# Tuning a nanobody against a Flavobacteriales four-helix bundle

The target is a four-helix bundle protein from Flavobacteriales, possibly one domain of a larger chain. Its site is mostly helical, with an adjoining loop, and mixes hydrophobic and charged side chains.

Target sequence: MPSIKFLKKEINNSIGEIIEDVYTWQLSNPNSDLKKSDLIIDKAISVFDDLILKIHKNRKEGKNNGFKIIKEDLNSAIVELNNSLSKLS

Starting nanobody (VHH): QVQLQESGGGLVQAGGSLRLSCAASGSSISDYSLGWYRQAPGKQRELVAHSESDGSPGYADSVKGRFTISRDNAKNTVYLQMNSLKPEDTAVYYCNAWRNNPDGPSATYWGQGTQVTVSS

Predicted structure:
């Protein structure tokens, strides 16, 4: 089973990449209203915090398929966040 | 929690240079993404320079070749070197930092800003 440390790093890297993509968009779109792109950052941070809480809850309650479900939730959130990012254009 | 303090702003003639500093406390900046924003009166805030956590820099087209973002992890400080300044660079400049925090709530952090005024 993957370690908690490895899973946290994967979540952090994946969510961090989304946030960096938003900042790249903001650099390319000076003078654009930043509110929609800032909301994507806020959502990404919320997703990150929610997934970390799920890891801690799963650790307390035992395993089953908990880490697999958390990875699936991460992947789904990344798709949704990328869709939101694509709509900024 | 990170606290950010900007300094180095002031009045400068067009064509001049300034170096802004953003001193961080509470945590090391080595794991943070860092940015410099600016806001002129009556205009929207804009990102002018960004440094990814690995140090990779990015710049708005309006400042490329004139501004340089850099880090000094030993001093826990990020800099914005501003050369060939123009009146349109006049703004309050803000430092920003973010990182996800797996041991508590994640957030972004902002300084209170430093005024840069470029006269003709």
């Amino acid at each position: 089973m993957p370690s908690i440390k490895f899973l946290k790093k994967e979540i952090n890297n994946s969510i961090g990449e989304i946030i960096e993509d938003v900042y790249t968009w903001q650099l390319s779109n000076p003078n654009s209203d930043l509110k929609k792109s800032d909301l994507i950052i806020d959502k990404a941070i919320s997703v990150f915090d929610d997934l970390i809480l799920k890891i801690h809850k799963n650790r307390k309650e035992g395993k089953n398929n908990g880490f697999k479900i958390i990875k699936e939730d991460l992947n789904s959130a990344i798709v949704e966040l990328n869709n939101s990012l694509s709509k900024l254009s | 929690q990170v606290q950010l303090q900007e300094s180095g702003g002031g009045l400068v003639q067009a064509g001049g240079s300034l170096r802004l500093s953003c001193a961080a406390s509470g945590s090391s900046i080595s794991d943070y993404s860092l940015g410099w924003y600016r806001q002129a009166p009556g205009k929207q805030r804009e990102l002018v320079a960004h440094s990814e956590s690995d140090g990779s820099p990015g710049y708005a087209d309006s400042v490329k070749g004139r501004f340089t973002i850099s880090r000094d992890n030993a001093k826990n400080t990020v800099y914005l070197q501003m050369n060939s300044l123009k009146p349109e660079d006049t703004a309050v400049y803000y430092c920003n930092a973010w990182r996800n925090n797996p041991d508590g709530p994640s957030a972004t952090y902002w300084g209170q800003g430093t005024q840069v005024t470029v006269s003709s």

All structures and outcomes here are computed predictions, untested by experiment. Residues are numbered sequentially along each chain, not by an antibody scheme. Each step mutates the incumbent, the best design so far, and is compared with it.

## Step 1: N100->L

Problem. In the binder's CDR3, N100 hydrogen-bonds to target N12 and rests against F48. How is the N100->L variant predicted to bind compared with the starting design?

Solution. It is predicted to bind more tightly and becomes the incumbent. Leucine gives up the hydrogen bond but nestles among target I15, I19, I45 and F48, and burying this hydrophobic patch probably explains the gain. Nearby, binder P102 gains a backbone hydrogen bond to target K8, and binder D103 a salt bridge to the same lysine.

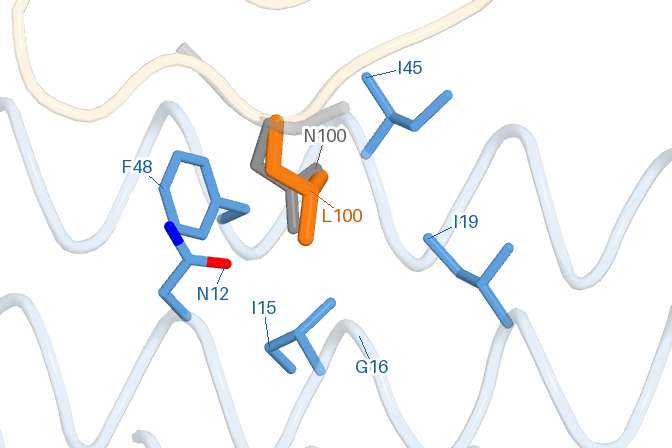
N100->L near target N12, I15, I19, I45 and F48, with the old side chain gray, the new one orange and target residues blue. Only one of the repeated predictions is pictured each time, with dashes for its possible hydrogen bonds; the discussion ignores those that don't recur across predictions.

## Step 2: S106->P

Problem. Binder S106, in CDR3, hydrogen-bonds to target D49 through both side chain and backbone. Does S106->P give better predicted affinity than the incumbent has?

Solution. No, predicted affinity is far poorer, so serine stays. Proline lies against target I45 and D49, while binder L100 shifts from target I45 toward N12. With neither a hydroxyl nor a backbone NH, proline cannot donate a hydrogen bond to the aspartate, a likely cause of the loss.

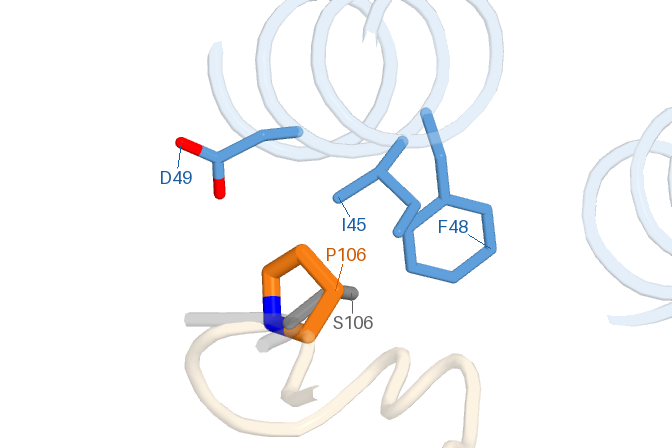
S106->P beside target I45, F48 and D49.

## Step 3: E52->T and A107->G

Problem. Binder E52, in CDR2, presses against the like-charged target E20, and A107, in CDR3, grazes target I45. In the model, do E52->T and A107->G tighten or loosen the complex?

Solution. They tighten the modelled complex, and both are carried forward. Threonine keeps the contact with target E20 without the negative charge, and glycine still grazes target I45. Binder P102 and S106 lose their backbone hydrogen bonds to the target. Relief of repulsion is a plausible reason for the gain, but neither mutation is tried alone.

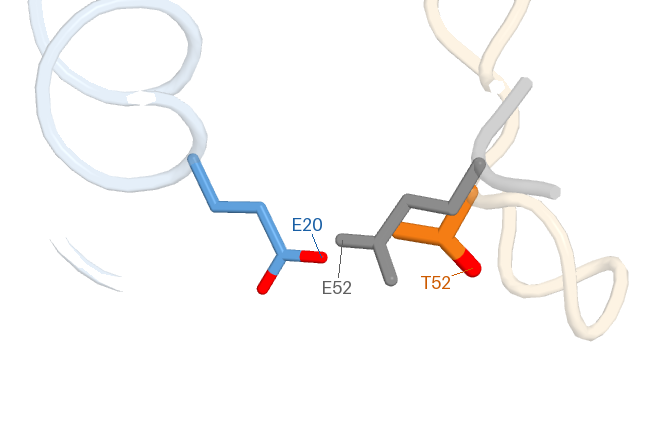
E52->T beside target E20.

## Step 4: P57->T

Problem. Binder P57, in CDR2, has no lasting contact with the target. Does P57->T strengthen predicted binding?

Solution. No, predicted binding stays about the same, and the incumbent stands. Threonine also fails to engage the target, which probably explains the indifference.

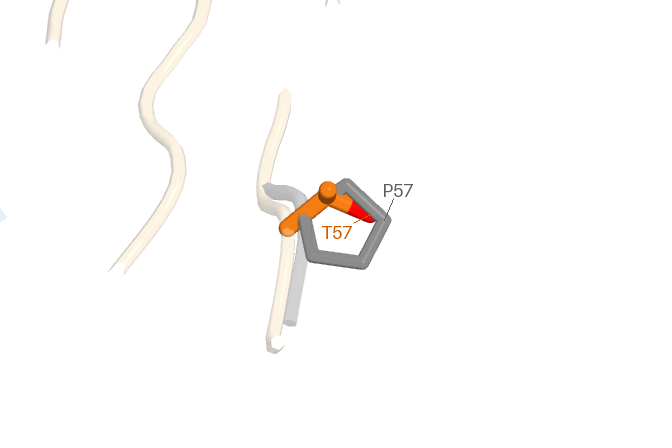
P57->T, with no target residue near enough to draw.

## Step 5: S106->G and G107->M

Problem. Binder S106 hydrogen-bonds to target D49, and G107 brushes target I45. What is the expected affinity change with S106->G and G107->M?

Solution. A decrease is expected, so neither is kept. G106 bonds to target D49 through its backbone, while methionine finds no stable partner. The binder's D103 loses its salt bridge, its T108 leaves target I45, and its W98 replaces N96 in bonding to target Y23. The missing hydroxyl, the added bulk or both could be responsible.

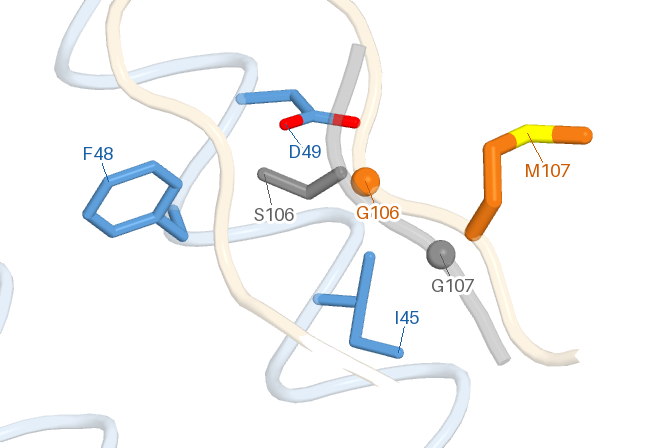
S106->G and G107->M near target I45, F48 and D49.

## Step 6: L100->S

Problem. Binder L100 sits among target I15, I19, I45 and F48. Is L100->S likely to hurt the interaction?

Solution. Yes, it is predicted to hurt badly, and leucine stays. The variant's pose is too uncertain for its contacts to be read. A small polar side chain presumably leaves the hydrophobic patch unfilled.

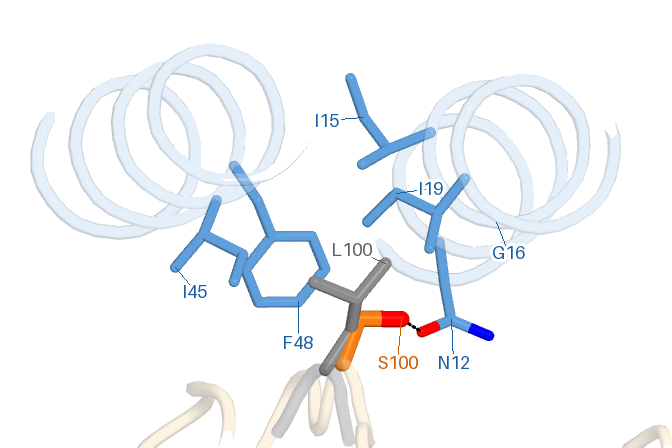
L100->S with target N12, I15, I19, I45 and F48.

## Step 7: P102->V

Problem. Binder P102, in CDR3, leans on target K8 and F48. How does the P102->V variant's predicted binding compare with the incumbent's?

Solution. Predicted binding is much the same, so proline remains. Valine touches the same residues, suggesting that the ring is not essential. Binder D103 loses its salt bridge to target K8 at no evident cost.

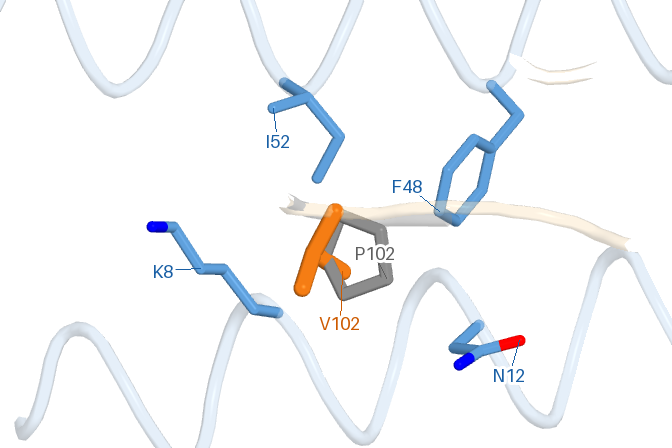
P102->V near target K8, N12, F48 and I52.

## Step 8: P102->E

Problem. Binder P102 again starts against target K8 and F48. Does P102->E give better predicted affinity?

Solution. No, predicted affinity is about equal, and the incumbent holds. Glutamate touches target K8 without forming a salt bridge and leaves F48. Binder D103 loses its salt bridge, while binder S106 regains its backbone bond to target D49. The position seems tolerant of quite different chemistry.

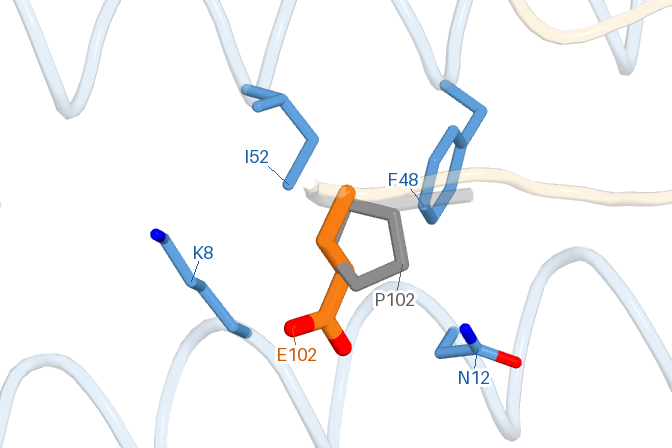
P102->E near target K8, N12, F48 and I52.

## Step 9: G58->M and S106->V

Problem. Binder G58, in CDR2, just reaches target L27, and S106 hydrogen-bonds to target D49. In the model, do G58->M and S106->V tighten or loosen the complex?

Solution. They loosen the modelled complex and are dropped. Methionine settles on target L27 and valine on target F48, but the bond to D49 disappears and binder L100 slips off target I45. Losing the serine hydroxyl would fit steps 2 and 5, although methionine's share cannot be separated.

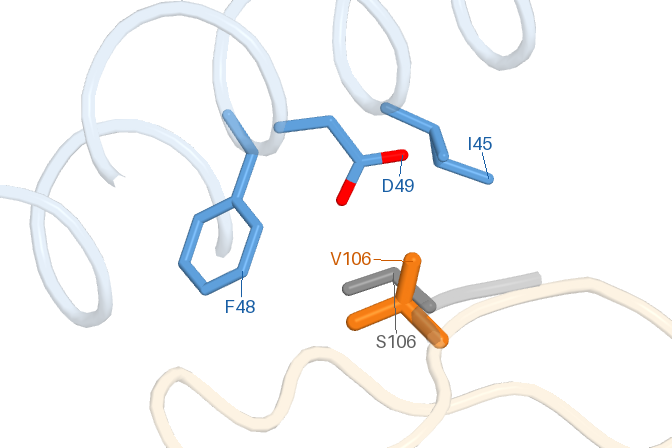
S106->V beside target I45, F48 and D49.

## Step 10: G58->R

Problem. Binder G58 makes only glancing contact with target L27. Does G58->R strengthen predicted binding?

Solution. No, predicted binding hardly changes, so glycine stays. Arginine hydrogen-bonds to target T24 and lies along T24 and L27. Binder W98 and S106 gain hydrogen bonds, while binder D103 loses its salt bridge. There appears to be room for a long side chain here, but the added contacts bring no net benefit.

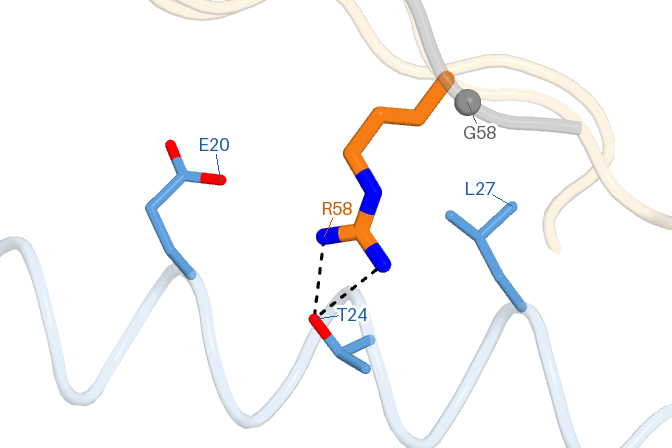
G58->R near target E20, T24 and L27.

## Step 11: G107->P

Problem. Binder G107 lightly touches target I45. What is the expected affinity change for G107->P?

Solution. A large decrease is expected, and the mutation is discarded. Proline holds no contact with the target, binder T108 leaves target I45, and binder W98 again takes over from N96 at target Y23. Replacing flexible glycine with a rigid ring may distort this end of CDR3.

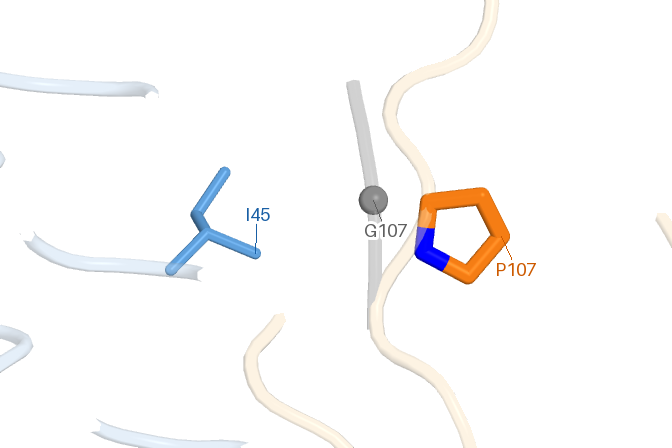
G107->P near target I45.

## Step 12: G107->K

Problem. The incumbent still has G107 skimming target I45. Is G107->K likely to hurt the interaction?

Solution. Yes, predicted binding weakens, so glycine is retained. Lysine finds no lasting partner, binder T108 again leaves target I45, and binder D103 loses its salt bridge, although W98 and S106 gain hydrogen bonds. Together with the methionine and proline variants, this suggests that the loop needs a small, flexible residue here.

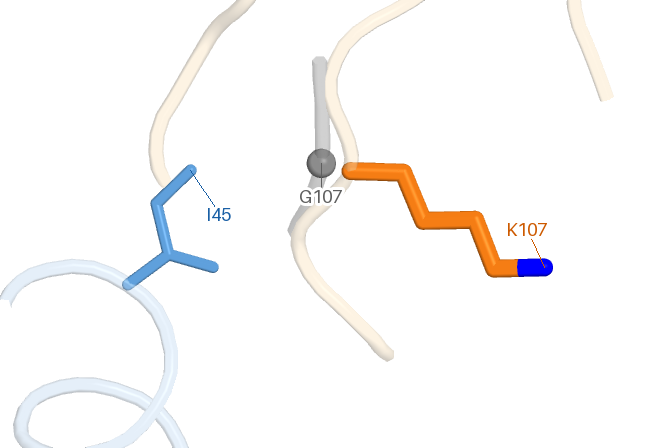
G107->K near target I45.

## Step 13: S33->G

Problem. Binder S33, in CDR1, hydrogen-bonds to target E20 in the starting design but has no stable target contact in the incumbent. How is the S33->G variant predicted to bind by comparison?

Solution. It is predicted to bind more tightly and becomes the incumbent. Glycine makes no lasting contact either, but binder S53 gains a backbone hydrogen bond to target E20. The effect is probably indirect, with the smaller residue letting CDR2 settle. Binder T108 leaves target I45 here too, so that loss alone is unlikely to explain the results at position 107.

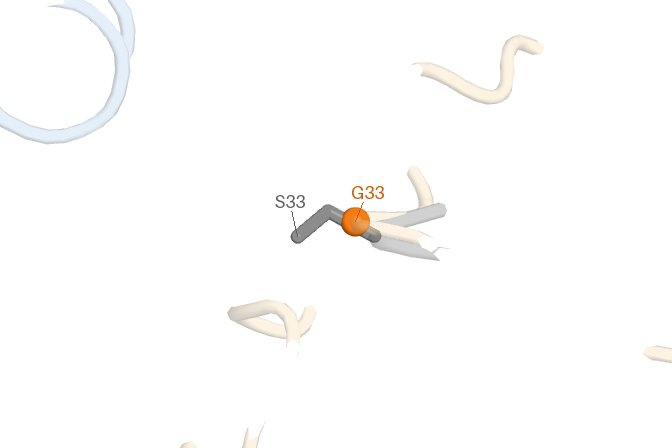
S33->G, with no target residue near enough to draw.

## Step 14: L100->S

Problem. With G33 now in the binder, its L100 still contacts target I15, I19, I45 and F48. Does L100->S give better predicted affinity in this background?

Solution. No, predicted affinity is far poorer, and leucine remains. Serine hydrogen-bonds to target N12 and touches F48, much as the original asparagine does, but abandons the isoleucines. Binder Y37 also loses target Y23, and binder S53 its bond to target E20. A polar contact seems a poor substitute for hydrophobic burial.

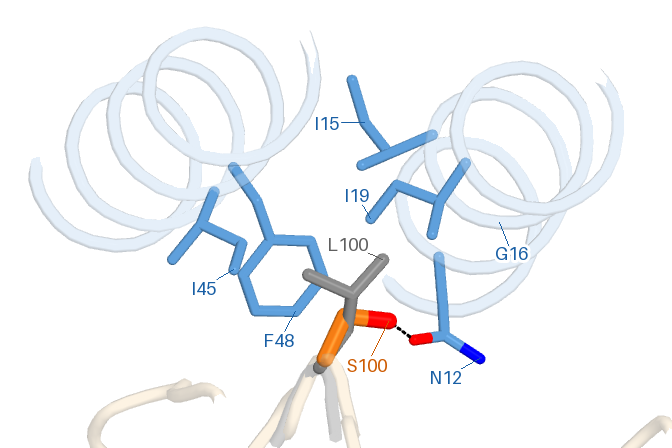
L100->S in the G33 background, with target N12, I15, I19, I45 and F48.

## Step 15: L100->F

Problem. Binder L100 covers the patch of target I15, I19, I45 and F48. In the model, does L100->F tighten or loosen the complex?

Solution. It loosens the modelled complex and is not kept. Phenylalanine touches the whole patch plus target N12 and G16. Other contacts rearrange, with the binder's Y37 and N96 losing target Y23 and its S53 losing target E20, despite gains at binder Q44, W98 and S106. The ring may be too bulky to let the rest of the nanobody seat as before.

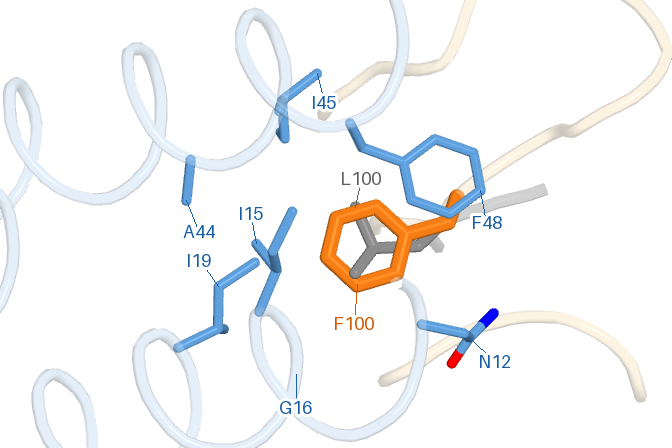
L100->F among target N12, I15, G16, I19, I45 and F48.

## Step 16: L100->A and D103->P

Problem. Binder L100 fills the hydrophobic patch, and D103, also in CDR3, forms a salt bridge with target K8. Do L100->A and D103->P strengthen predicted binding?

Solution. No, predicted binding is much weaker, and the incumbent stands. Alanine only grazes target N12, and proline rests on target F48. The binder's Y37, S53 and S106 lose their contacts with target Y23, E20 and D49, respectively. Emptying the patch would fit the serine results, but proline may contribute too.

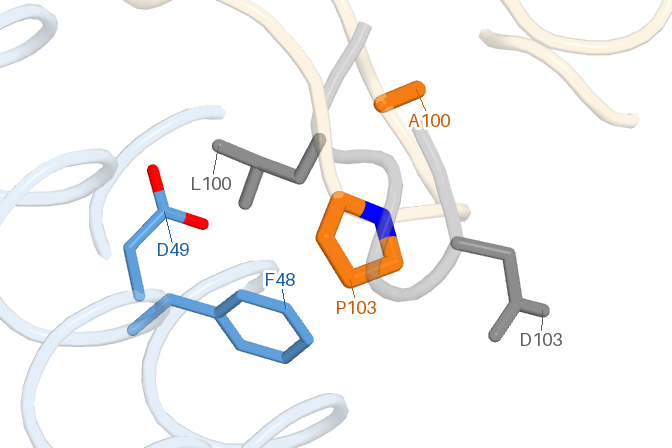
L100->A and D103->P near target F48 and D49, with the old binder laid onto the new pose.

## The resulting design

The best design comes from step 13 and carries S33->G, E52->T, N100->L and A107->G. It is predicted to bind far better than the start, with a confidently modelled interface.

Final sequence: QVQLQESGGGLVQAGGSLRLSCAASGSSISDYGLGWYRQAPGKQRELVAHSTSDGSPGYADSVKGRFTISRDNAKNTVYLQMNSLKPEDTAVYYCNAWRLNPDGPSGTYWGQGTQVTVSS

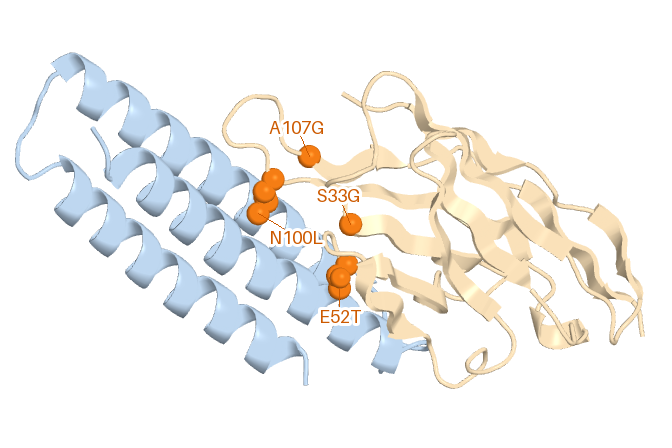
The final complex, with the target pale blue, the binder pale orange and the side chains that differ from the start as orange spheres.

## What this target wants

The predictions favor a medium-sized aliphatic side chain at binder position 100, filling the patch of target I15, I19, I45 and F48. Leucine outperforms both polar residues and the larger phenylalanine. They also favor serine at binder 106, donating a hydrogen bond to target D49, and glycine at binder 33 and 107.

Around target E20, the favored binder offers hydrogen bonds from H50 and the S53 backbone, with a neutral T52 whose individual benefit is unproven. Binder W98 covers target G16, I19, E20 and Y23, and binder N96 bonds to Y23. Framework Y37 and L47 meet target Y23, Q26, L27 and L34 between them, while framework Q44 and E46 touch the target's loop. Apart from position 52, these supporting residues are never varied.

Binder positions 57, 58 and 102 tolerate the single mutations tried, and the salt bridge from binder D103 to target K8 appears dispensable. The predictions argue against shrinking or enlarging binder L100, proline at 106 or 107, long side chains at 107 and, more tentatively, a negative charge facing target E20.